Changing a nanobody against a LuxR-type regulator

The target is a LuxR C-terminal-related transcriptional regulator from Neptuniibacter sp., possibly just one domain of the protein.

Target sequence: MPSKKVDQLTERQKTVLEGIVQGKSFYVIGCDLGISEAGVRDHMDRIYKRIGVNNRTAAAVAYLKHLNPGMKTRAIGM

The binder is a nanobody (VHH), numbered sequentially rather than by an antibody scheme.

Starting sequence: QVQLAESGGGLVQPGGSLRLSCSASGGTSSILLMGWYRQAPGKQRELVASIIVGISAITNYADSVKGRFTISRDNVEKRVYLEMNNLKPEDTAVYYCNALTSRGNYWGQGTQVTVSS

The two are predicted to dock like this:
């Protein structure tokens, strides 16, 4: 369950995911963190492997469920 | 910290409509999700509707309000709205605005909605 694996992420990786939930581009996240867009992509690849997802929307949902256990989500129109 | 302010509650007749508004201030850049909960006398607080702040417009509604209530947001001002249509006496409750951040949940003081003839 991806939401249960979020505890294995570093604080930097959680900060990247917060930016993803907020709809920020990798470029903007990189600017916020003082790293390149490629650096953000590298972080995202590691996040995907660590929590067992393959896209940023699934990662964002896993993070939100981690923060709010019992949350039900349905992708509507997306 | 995040501060939330609700407005728009009141007394309406069954079948009527209300629009609730919630504005967020303070550390709003940390907000991930906003929404509305309600608590009727003698009942537990329950989710009414929620919306993700940034990525894709993902909304969630309690079954009892689907088709009657609509949550929306204004990302520029960090506001959320709840359009409540076809109100029923069982919708009577205190409605609370909620913001979820990585550091926890923040709550408004609540606004009373009363549906009665």
């Amino acid at each position: 369950m991806p939401s249960k694996k979020v505890d294995q992420l570093t604080e930097r990786q959680k900060t990247v995911l917060e930016g993803i939930v907020q709809g920020k581009s990798f470029y903007v996240i990189g600017c916020d963190l003082g790293i390149s867009e490629a650096g953000v992509r590298d972080h995202m690849d590691r996040i995907y492997k660590r929590i067992g997802v393959n896209n940023r929307t699934a990662a964002a949902v896993a993070y939100l469920k981690h923060l709010n256990p019992g949350m039900k989500t349905r992708a509507i129109g997306m | 910290q995040v501060q939330l302010a609700e407005s728009g509650g009141g007394l309406v007749q069954p079948g009527g409509s209300l629009r609730l508004s919630c504005s967020a201030s303070g550390g709003t850049s940390s907000i991930l999700l906003m929404g509305w909960y309600r608590q009727a006398p003698g009942k537990q607080r329950e989710l009414v509707a929620s919306i993700i702040v940034g990525i894709s417009a993902i909304t969630n509604y309690a079954d009892s309000v689907k088709g009657r209530f609509t949550i929306s947001r204004d990302n520029v001002e960090k506001r959320v709205y709840l359009e409540m249509n076809n109100l029923k006496p069982e919708d009577t409750a205190v409605y609370y605005c909620n913001a979820l951040t990585s550091r926890g949940n923040y709550w408004g003081q609540g606004t009373q909605v009363t549906v009665s003839s």

The site is mostly helical, taking in the target's Glu18 to Gly23 and Arg56 to Leu67, along with the loop that follows. At the start, binder Leu32 in CDR1 lies against target Glu18, Val21, Gln22 and Leu64, while CDR2 and CDR3 make further contacts. All structures and outcomes here are unverified predictions from a structural model, not measurements.

Each trial changes the binder and is compared with the reference, the best design so far. The first reference is the starting nanobody.

Trial 1. Is binding lost with Leu33Gln in CDR1 and Ile52Leu in CDR2?

Result: Yes, predicted binding declines. In the reference, Leu33 grazes target Met71 and Ile52 rests on target Leu64. The variant cannot be placed reliably. Moving a branch on residue 52 may spoil its hydrophobic fit, but the changes cannot be judged separately.

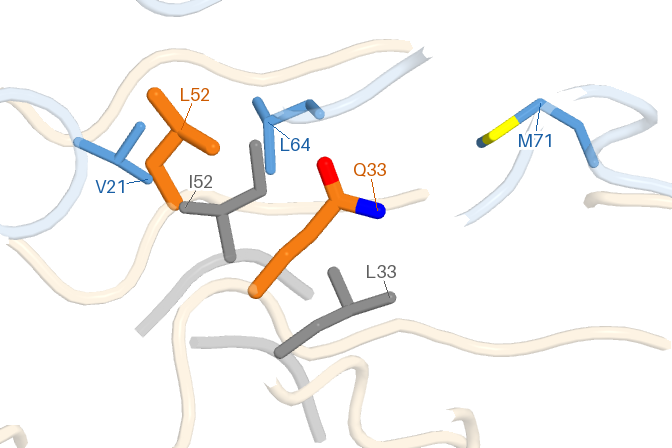
Ile52Leu and Leu33Gln near target Val21, Leu64 and Met71, with old side chains gray, new ones orange and target residues blue. Dashes in these pictures mark polar contacts in a single prediction; some don't hold up in repeat predictions, and the text doesn't count them.

Trial 2. Do Ser29Asp in CDR1, Ala57Ile in CDR2 and Ser102Gly in CDR3 improve binding?

Result: Yes, the model predicts a gain, and all three are carried forward. Asp29 keeps the backbone hydrogen bond to target Gln22. Unlike alanine, Ile57 packs against target Ile76 and bonds with it backbone to backbone. Binder Ile58 and Asn60 also gain packing on target Thr73 and Lys72, respectively. These additions may outweigh the hydrogen bond to target Glu18 that leaves with Ser102.

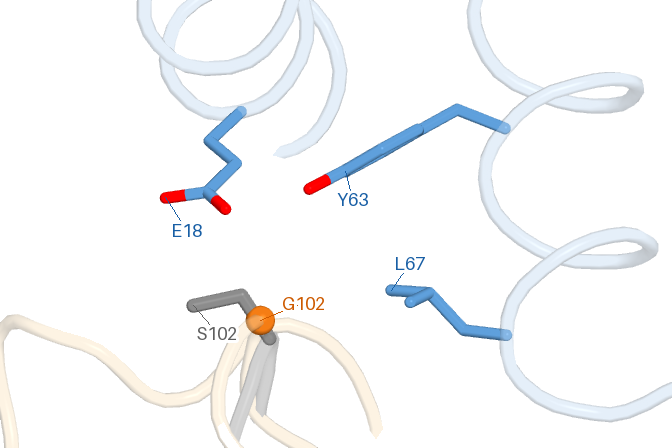
Ser102Gly beside target Glu18, Tyr63 and Leu67.

Trial 3. Are Gly54Thr, Ile55Lys and Ile58Asp, all in CDR2, worth making?

Result: Probably not; binding is predicted to fall sharply. Gly54 skims target Val21 to Gly23, Ile55 lies against target Ile20, Arg56 and Thr57, and Ile58 meets target Thr73. No dependable pose remains. Putting charges in place of two packed hydrophobic side chains is a plausible cause, as is crowding at 54.

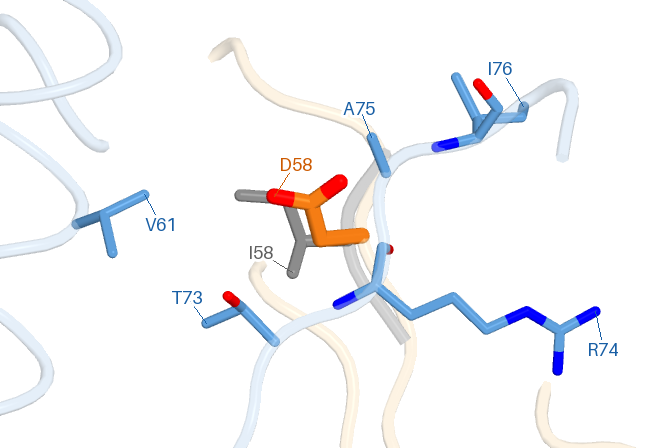
Ile58Asp, laid onto the earlier pose, near target Val61 and Thr73 to Ile76.

Trial 4. Is binding lost with Gly54Arg and Thr59Ser in CDR2?

Result: Yes, predicted binding drops steeply, and the model finds no convincing arrangement. Thr59 pairs with target Arg74 through the backbone, which serine could also do. Suspicion therefore falls more on arginine, a long side chain where glycine brings the loop close to target Val21.

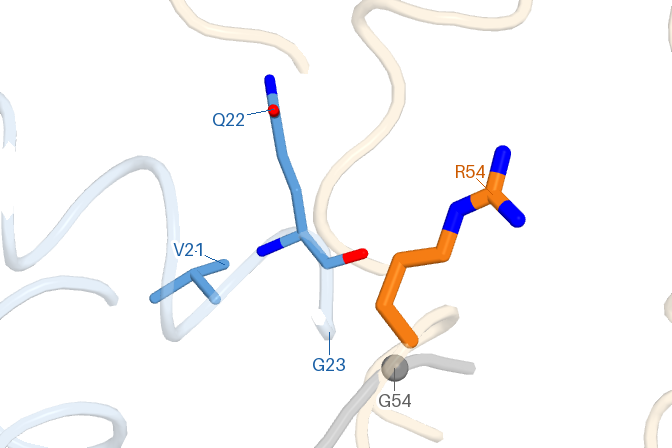
Gly54Arg beside target Val21, Gln22 and Gly23.

Trial 5. Do Ile55Phe and Ile57Trp in CDR2 improve binding?

Result: Yes, by a large predicted margin, and this becomes the reference. Phe55 keeps isoleucine's packing on target Ile20, Arg56 and Thr57 and extends it to Val21 and Ala60. The backbone bond to target Val21 passes from binder residue 55 to Gly54. Trp57 gives up the contacts with target Ile76 and makes no lasting new ones. A better-filled hydrophobic patch at 55 seems the likelier explanation, though neither change is tested alone.

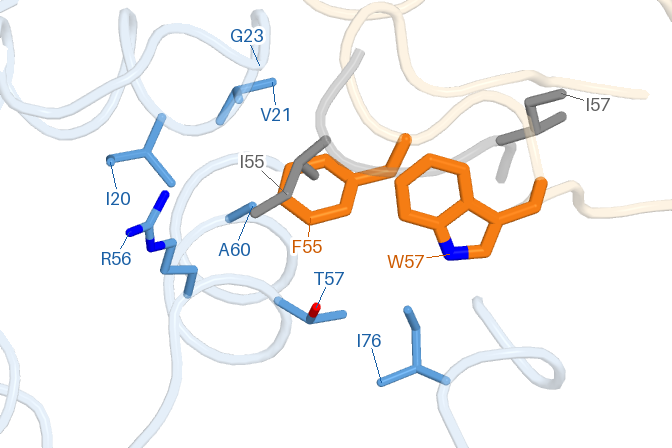
Ile55Phe and Ile57Trp with target Ile20, Val21, Arg56, Thr57, Ala60 and Ile76.

Trial 6. Are Leu32Glu in CDR1 and Gly54Gln in CDR2 worth making?

Result: Probably not; a large loss is expected, with no trustworthy pose. Leu32 nestles among target Glu18, Val21, Gln22, Tyr63 and Leu64, so glutamate would put a negative charge on a largely nonpolar surface beside another acid. Gln54 may also obstruct the backbone bond to target Val21.

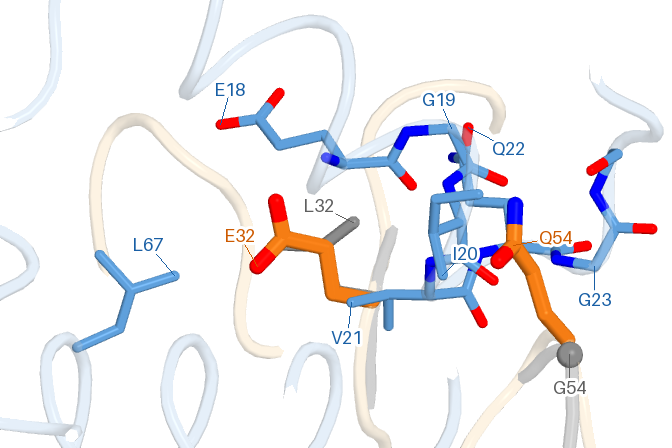
Leu32Glu and Gly54Gln, laid onto the earlier pose, near target Glu18 to Lys24 and Leu67.

Trial 7. Is binding lost with Val53Thr and Thr59Trp in CDR2 and Gly102His in CDR3?

Result: Yes, modelled binding declines. Thr53 presses more closely on target Gln22 than valine does, Trp59 brushes target Gly77, and His102 packs against and hydrogen bonds to target Glu18, which glycine only grazes. However, binder Ile31 loses its backbone bond to target Gln22, and Leu32 loses target Tyr63. The new contacts seem to come at CDR1's expense.

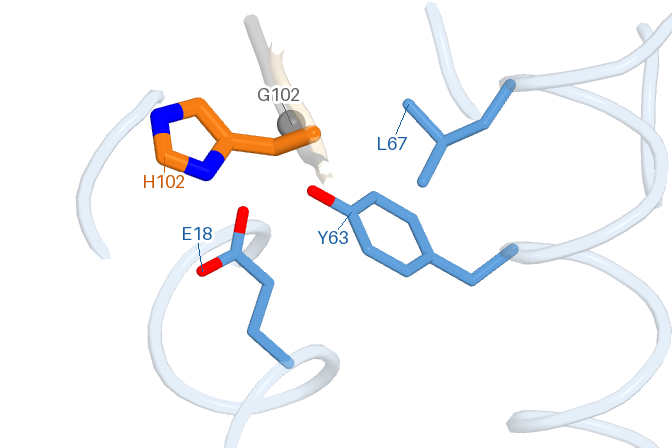
Gly102His beside target Glu18, Tyr63 and Leu67.

Trial 8. Do Leu32Val in CDR1 and Ile58Arg in CDR2 improve binding?

Result: No, predicted binding is much worse, and the binder's position becomes uncertain. Valine may be too short to span leucine's contacts from target Glu18 to Leu64. Arginine, meanwhile, puts a charge where Ile58 now rests on nonpolar target Ile76.

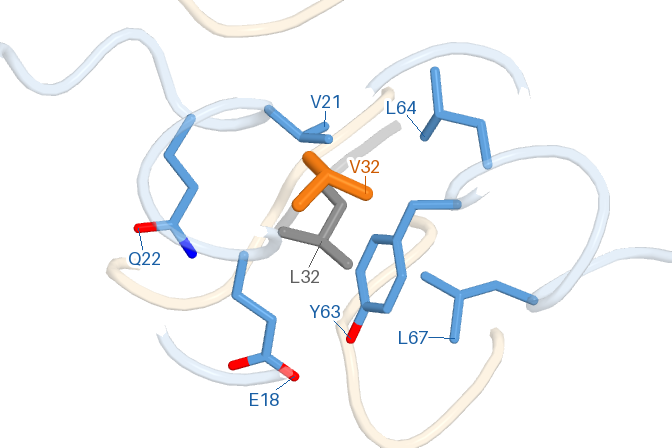
Leu32Val among target Glu18, Val21, Gln22, Tyr63, Leu64 and Leu67.

Trial 9. Are Ser30Gly and Leu32Ile in CDR1 and Gly54Pro in CDR2 worth making?

Result: Probably not; the model predicts a steep fall and settles on no pose. Ser30 has only a slight contact with target Gln22 to lose. Isoleucine matches Leu32 in size but branches nearer the backbone, and proline restricts the loop and lacks an amide hydrogen. Either could upset the fit around target Val21.

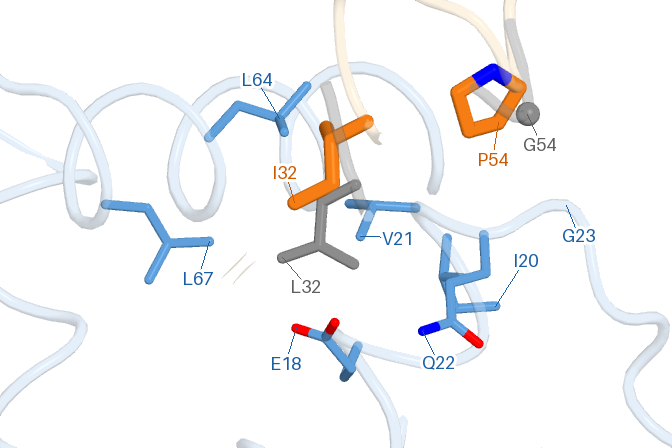
Leu32Ile and Gly54Pro near target Glu18, Ile20 to Gly23, Leu64 and Leu67.

Trial 10. Is binding lost with Leu33Met in CDR1 and Gly54Ser and Phe55Leu in CDR2?

Result: Yes, the predicted loss is large, and no reliable complex emerges. Leu33 now rests on target Leu64, as methionine plausibly could. Leucine at 55 would cover less of the patch between target Ile20 and Ala60 than the ring does, and even serine may be too big for position 54.

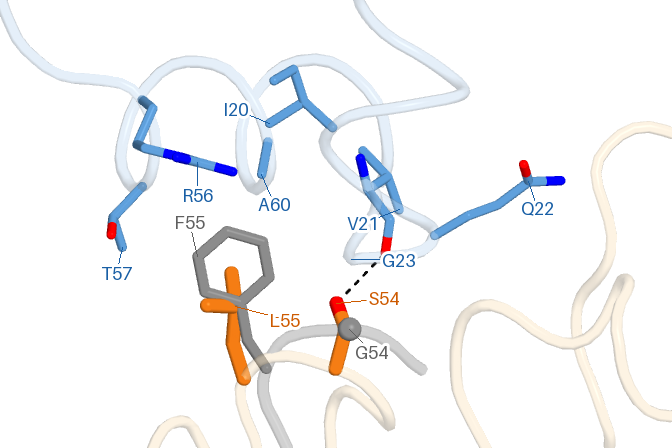
Phe55Leu and Gly54Ser near target Ile20 to Gly23, Arg56, Thr57 and Ala60.

Trial 11. Do Leu32Thr in CDR1, Phe55Gly in CDR2 and Thr101Trp in CDR3 improve binding?

Result: No, binding is expected to be far worse, and the binder cannot be docked with confidence. Both hydrophobic side chains packed against target Val21 shrink or vanish, which could explain the loss. Thr101 only brushes target Leu67, and tryptophan's effect there is unknown.

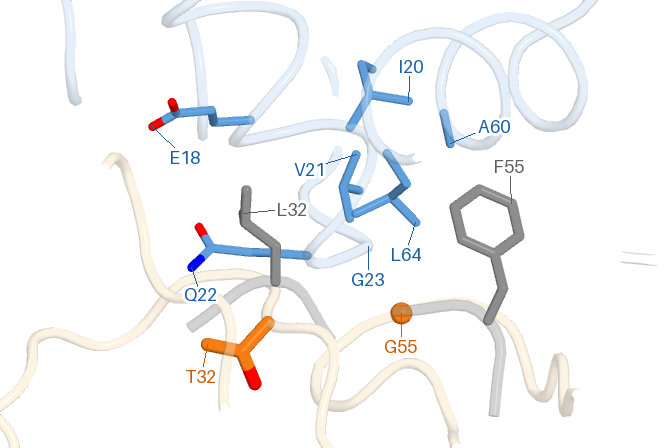
Leu32Thr and Phe55Gly, laid onto the earlier pose, near target Glu18, Val21, Ala60 and Leu64.

Trial 12. Are Leu33Gln and Met34Ser in CDR1 and Asn105Gln in CDR3 worth making?

Result: Probably, yes. A gain is predicted, and all three join the reference. Gln33 packs on target Leu64 as leucine does, residue 34 still has no regular target contact, and Gln105 just reaches target Asn68. These small differences do not explain the gain. Leu33Gln also appears in trial 1, so its surroundings or the accompanying Ile52Leu may account for that loss.

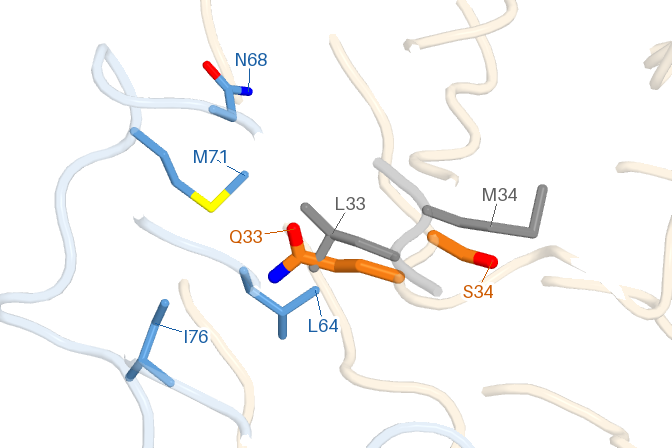
Leu33Gln and Met34Ser with target Leu64, Asn68, Met71 and Ile76.

Trial 13. Is binding lost with Ser30Glu and Ile31Leu in CDR1 and Thr101Ser in CDR3?

Result: Yes, computed binding declines. Residues 30 and 101 keep their light contacts with target Gln22 and Leu67, respectively. Leu31, however, lacks Ile31's backbone bond to target Gln22, and binder Leu100 comes away from target Leu67 and Asn68. Even conservative changes can apparently shift a loop.

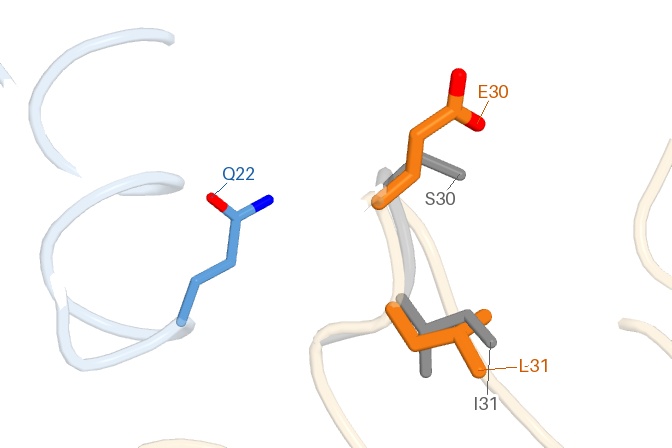
Ile31Leu and Ser30Glu beside target Gln22.

Trial 14. Do Asp29Glu in CDR1 and Phe55Gln in CDR2 improve binding?

Result: No, they make predicted binding much worse. Glu29 keeps the backbone bond to target Gln22, but polar Gln55 only skims target Ile20, Val21, Thr57 and Ala60, where the ring packs closely. Binder Gln33 also loses target Leu64. The poorly filled patch at 55 is the likelier cause.

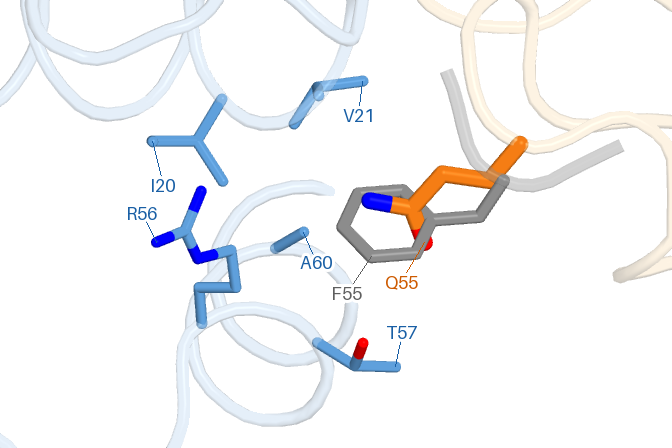
Phe55Gln among target Ile20, Val21, Arg56, Thr57 and Ala60.

Trial 15. Are Asp29His in CDR1 and Phe55Trp in CDR2 worth making?

Result: Probably not; a large drop is predicted. His29 retains the backbone bond to target Gln22. Trp55 hydrogen bonds to the backbone of target Ile20 and still meets Val21, Arg56 and Thr57, but packing on Ile20 and Ala60 goes, as does binder Gln33's contact with target Leu64. The larger ring may not seat as well.

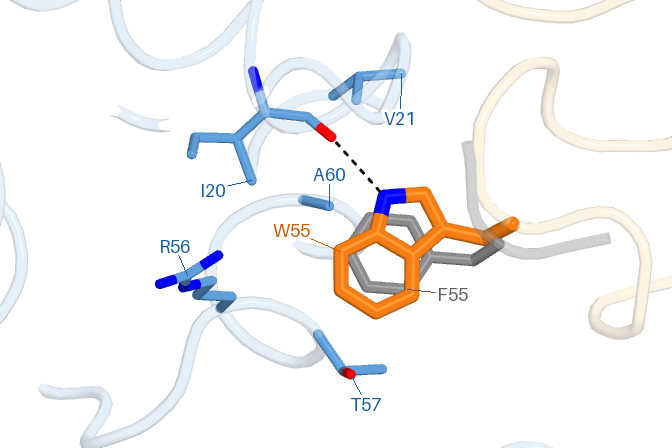
Phe55Trp among target Ile20, Val21, Arg56, Thr57 and Ala60.

Trial 16. Is binding lost with Gln33Ala in CDR1, Phe55Pro in CDR2 and Gly102Pro in CDR3?

Result: Yes, modelled binding falls heavily, leaving no credible pose. Alanine shortens the side chain that meets target Leu64, Pro55 removes the aromatic ring, and Pro102 stiffens the loop near target Glu18. Any of these could contribute.

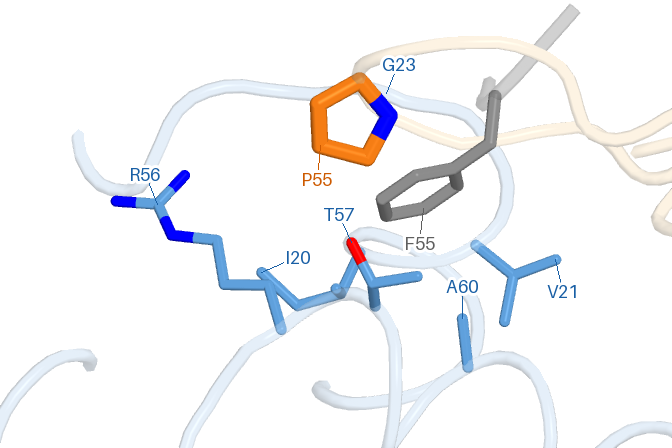
Phe55Pro, laid onto the earlier pose, near target Ile20, Val21, Arg56, Thr57 and Ala60.

Trial 17. Do Leu32Phe in CDR1 and Ile58Gly in CDR2 improve binding?

Result: No, the prediction is far worse, and the placement is unreliable. Phenylalanine may be too bulky for leucine's space among target Val21, Tyr63 and Leu64, while glycine removes the side chain resting on target Ile76.

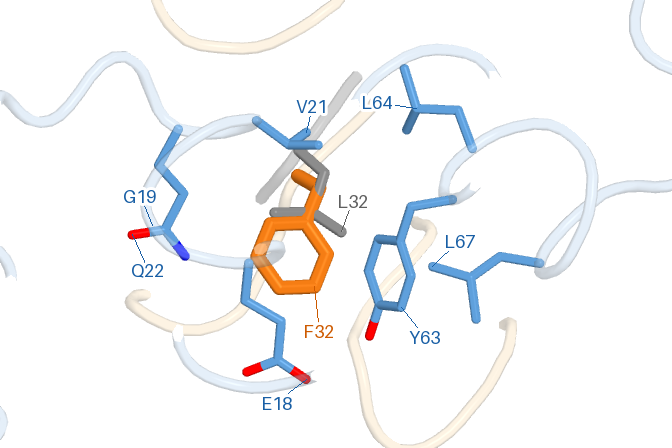
Leu32Phe among target Glu18, Val21, Gln22, Tyr63, Leu64 and Leu67.

Trial 18. Are Leu32Met in CDR1, Thr59Ser in CDR2 and Gly102Ser in CDR3 worth making?

Result: Probably not; predicted binding falls a long way. Met32 keeps target Glu18, Val21 and Tyr63 but trades Gln22 and Leu64 for Leu67. Ser59 gains a backbone bond with target Arg74, Ser102 bonds to target Glu18, and binder Val53 meets target Gln22. Yet binder Ile31, Gln33 and Phe55 lose their respective contacts with target Gln22, Leu64 and Val21. Extra hydrogen bonds apparently cannot repay the disturbed central packing.

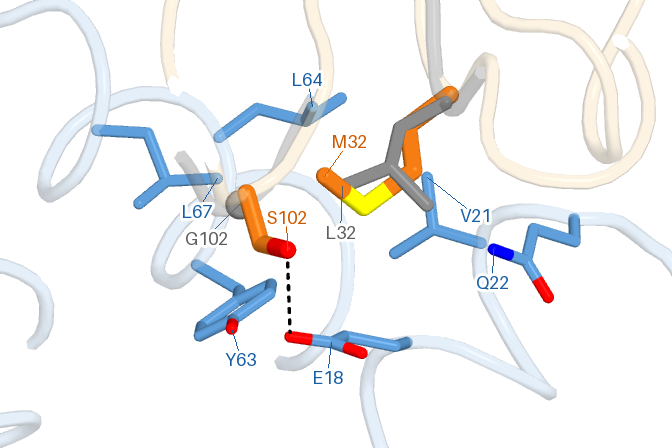
Leu32Met and Gly102Ser near target Glu18, Val21, Gln22, Tyr63, Leu64 and Leu67.

Trial 19. Is binding lost with Asp29Glu and Ile31Leu in CDR1 and Thr101Val in CDR3?

Result: Yes, the predicted decline is large. The pose shifts, and all three positions lose steady contact, including the backbone bonds from 29 and 31 to target Gln22. Binder Ser30 takes up that glutamine and binder Tyr37 bonds to the backbone of target Gly70, but Leu32 loses target Glu18 and Tyr63, and Leu100 loses target Asn68. Both trials with Ile31Leu lose its bond, suggesting that isoleucine helps position CDR1.

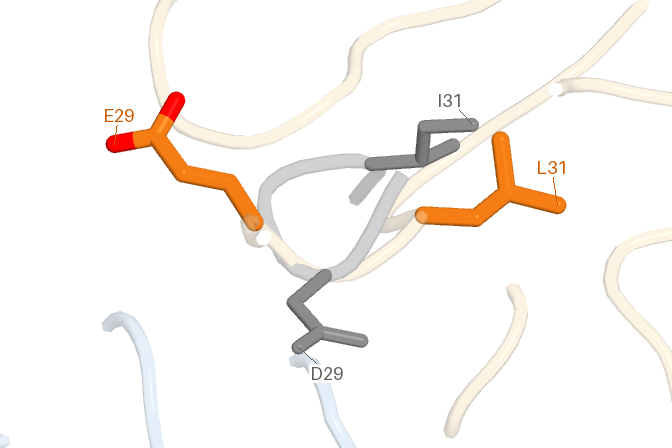
Asp29Glu and Ile31Leu, with the old binder laid onto the new pose and no target residue close enough to draw.

The best design overall comes from trial 12. Its interface is modelled with confidence, and it is predicted to bind far better than the start. It carries Ser29Asp, Leu33Gln, Met34Ser, Ile55Phe, Ala57Trp, Ser102Gly and Asn105Gln.

Final sequence: QVQLAESGGGLVQPGGSLRLSCSASGGTDSILQSGWYRQAPGKQRELVASIIVGFSWITNYADSVKGRFTISRDNVEKRVYLEMNNLKPEDTAVYYCNALTGRGQYWGQGTQVTVSS

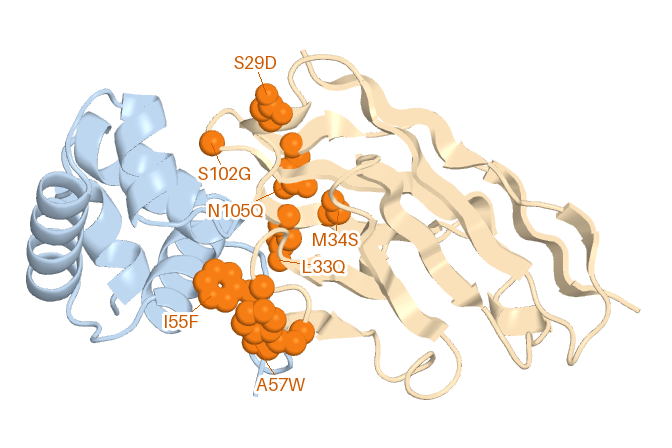
The whole final complex, with the target pale blue, the binder pale orange and side chains that differ from the start as orange spheres.

The predictions favor two closely fitted hydrophobic side chains on the binder: leucine at 32, against target Glu18, Val21, Gln22, Tyr63 and Leu64, and phenylalanine at 55, against target Ile20, Val21, Arg56, Thr57 and Ala60. They also favor glycine at 54, whose backbone bonds with target Val21. Around this center, binder Asp29 and Ile31 hold target Gln22 through backbone bonds, Gln33 and Ile52 cover target Leu64, Ile58 meets target Ile76, and Leu100 meets target Leu67 and Asn68.

The predictions argue against any side chain at 54, against charge at 32, 55 or 58, and against departing from the size and shape of Leu32 and Phe55. Designs with glycine at 102 also fare better than those that bond to target Glu18 from there. Because changes always come in groups, each preference is an inference, but together they favor preserving the central fit over adding contacts at its edges.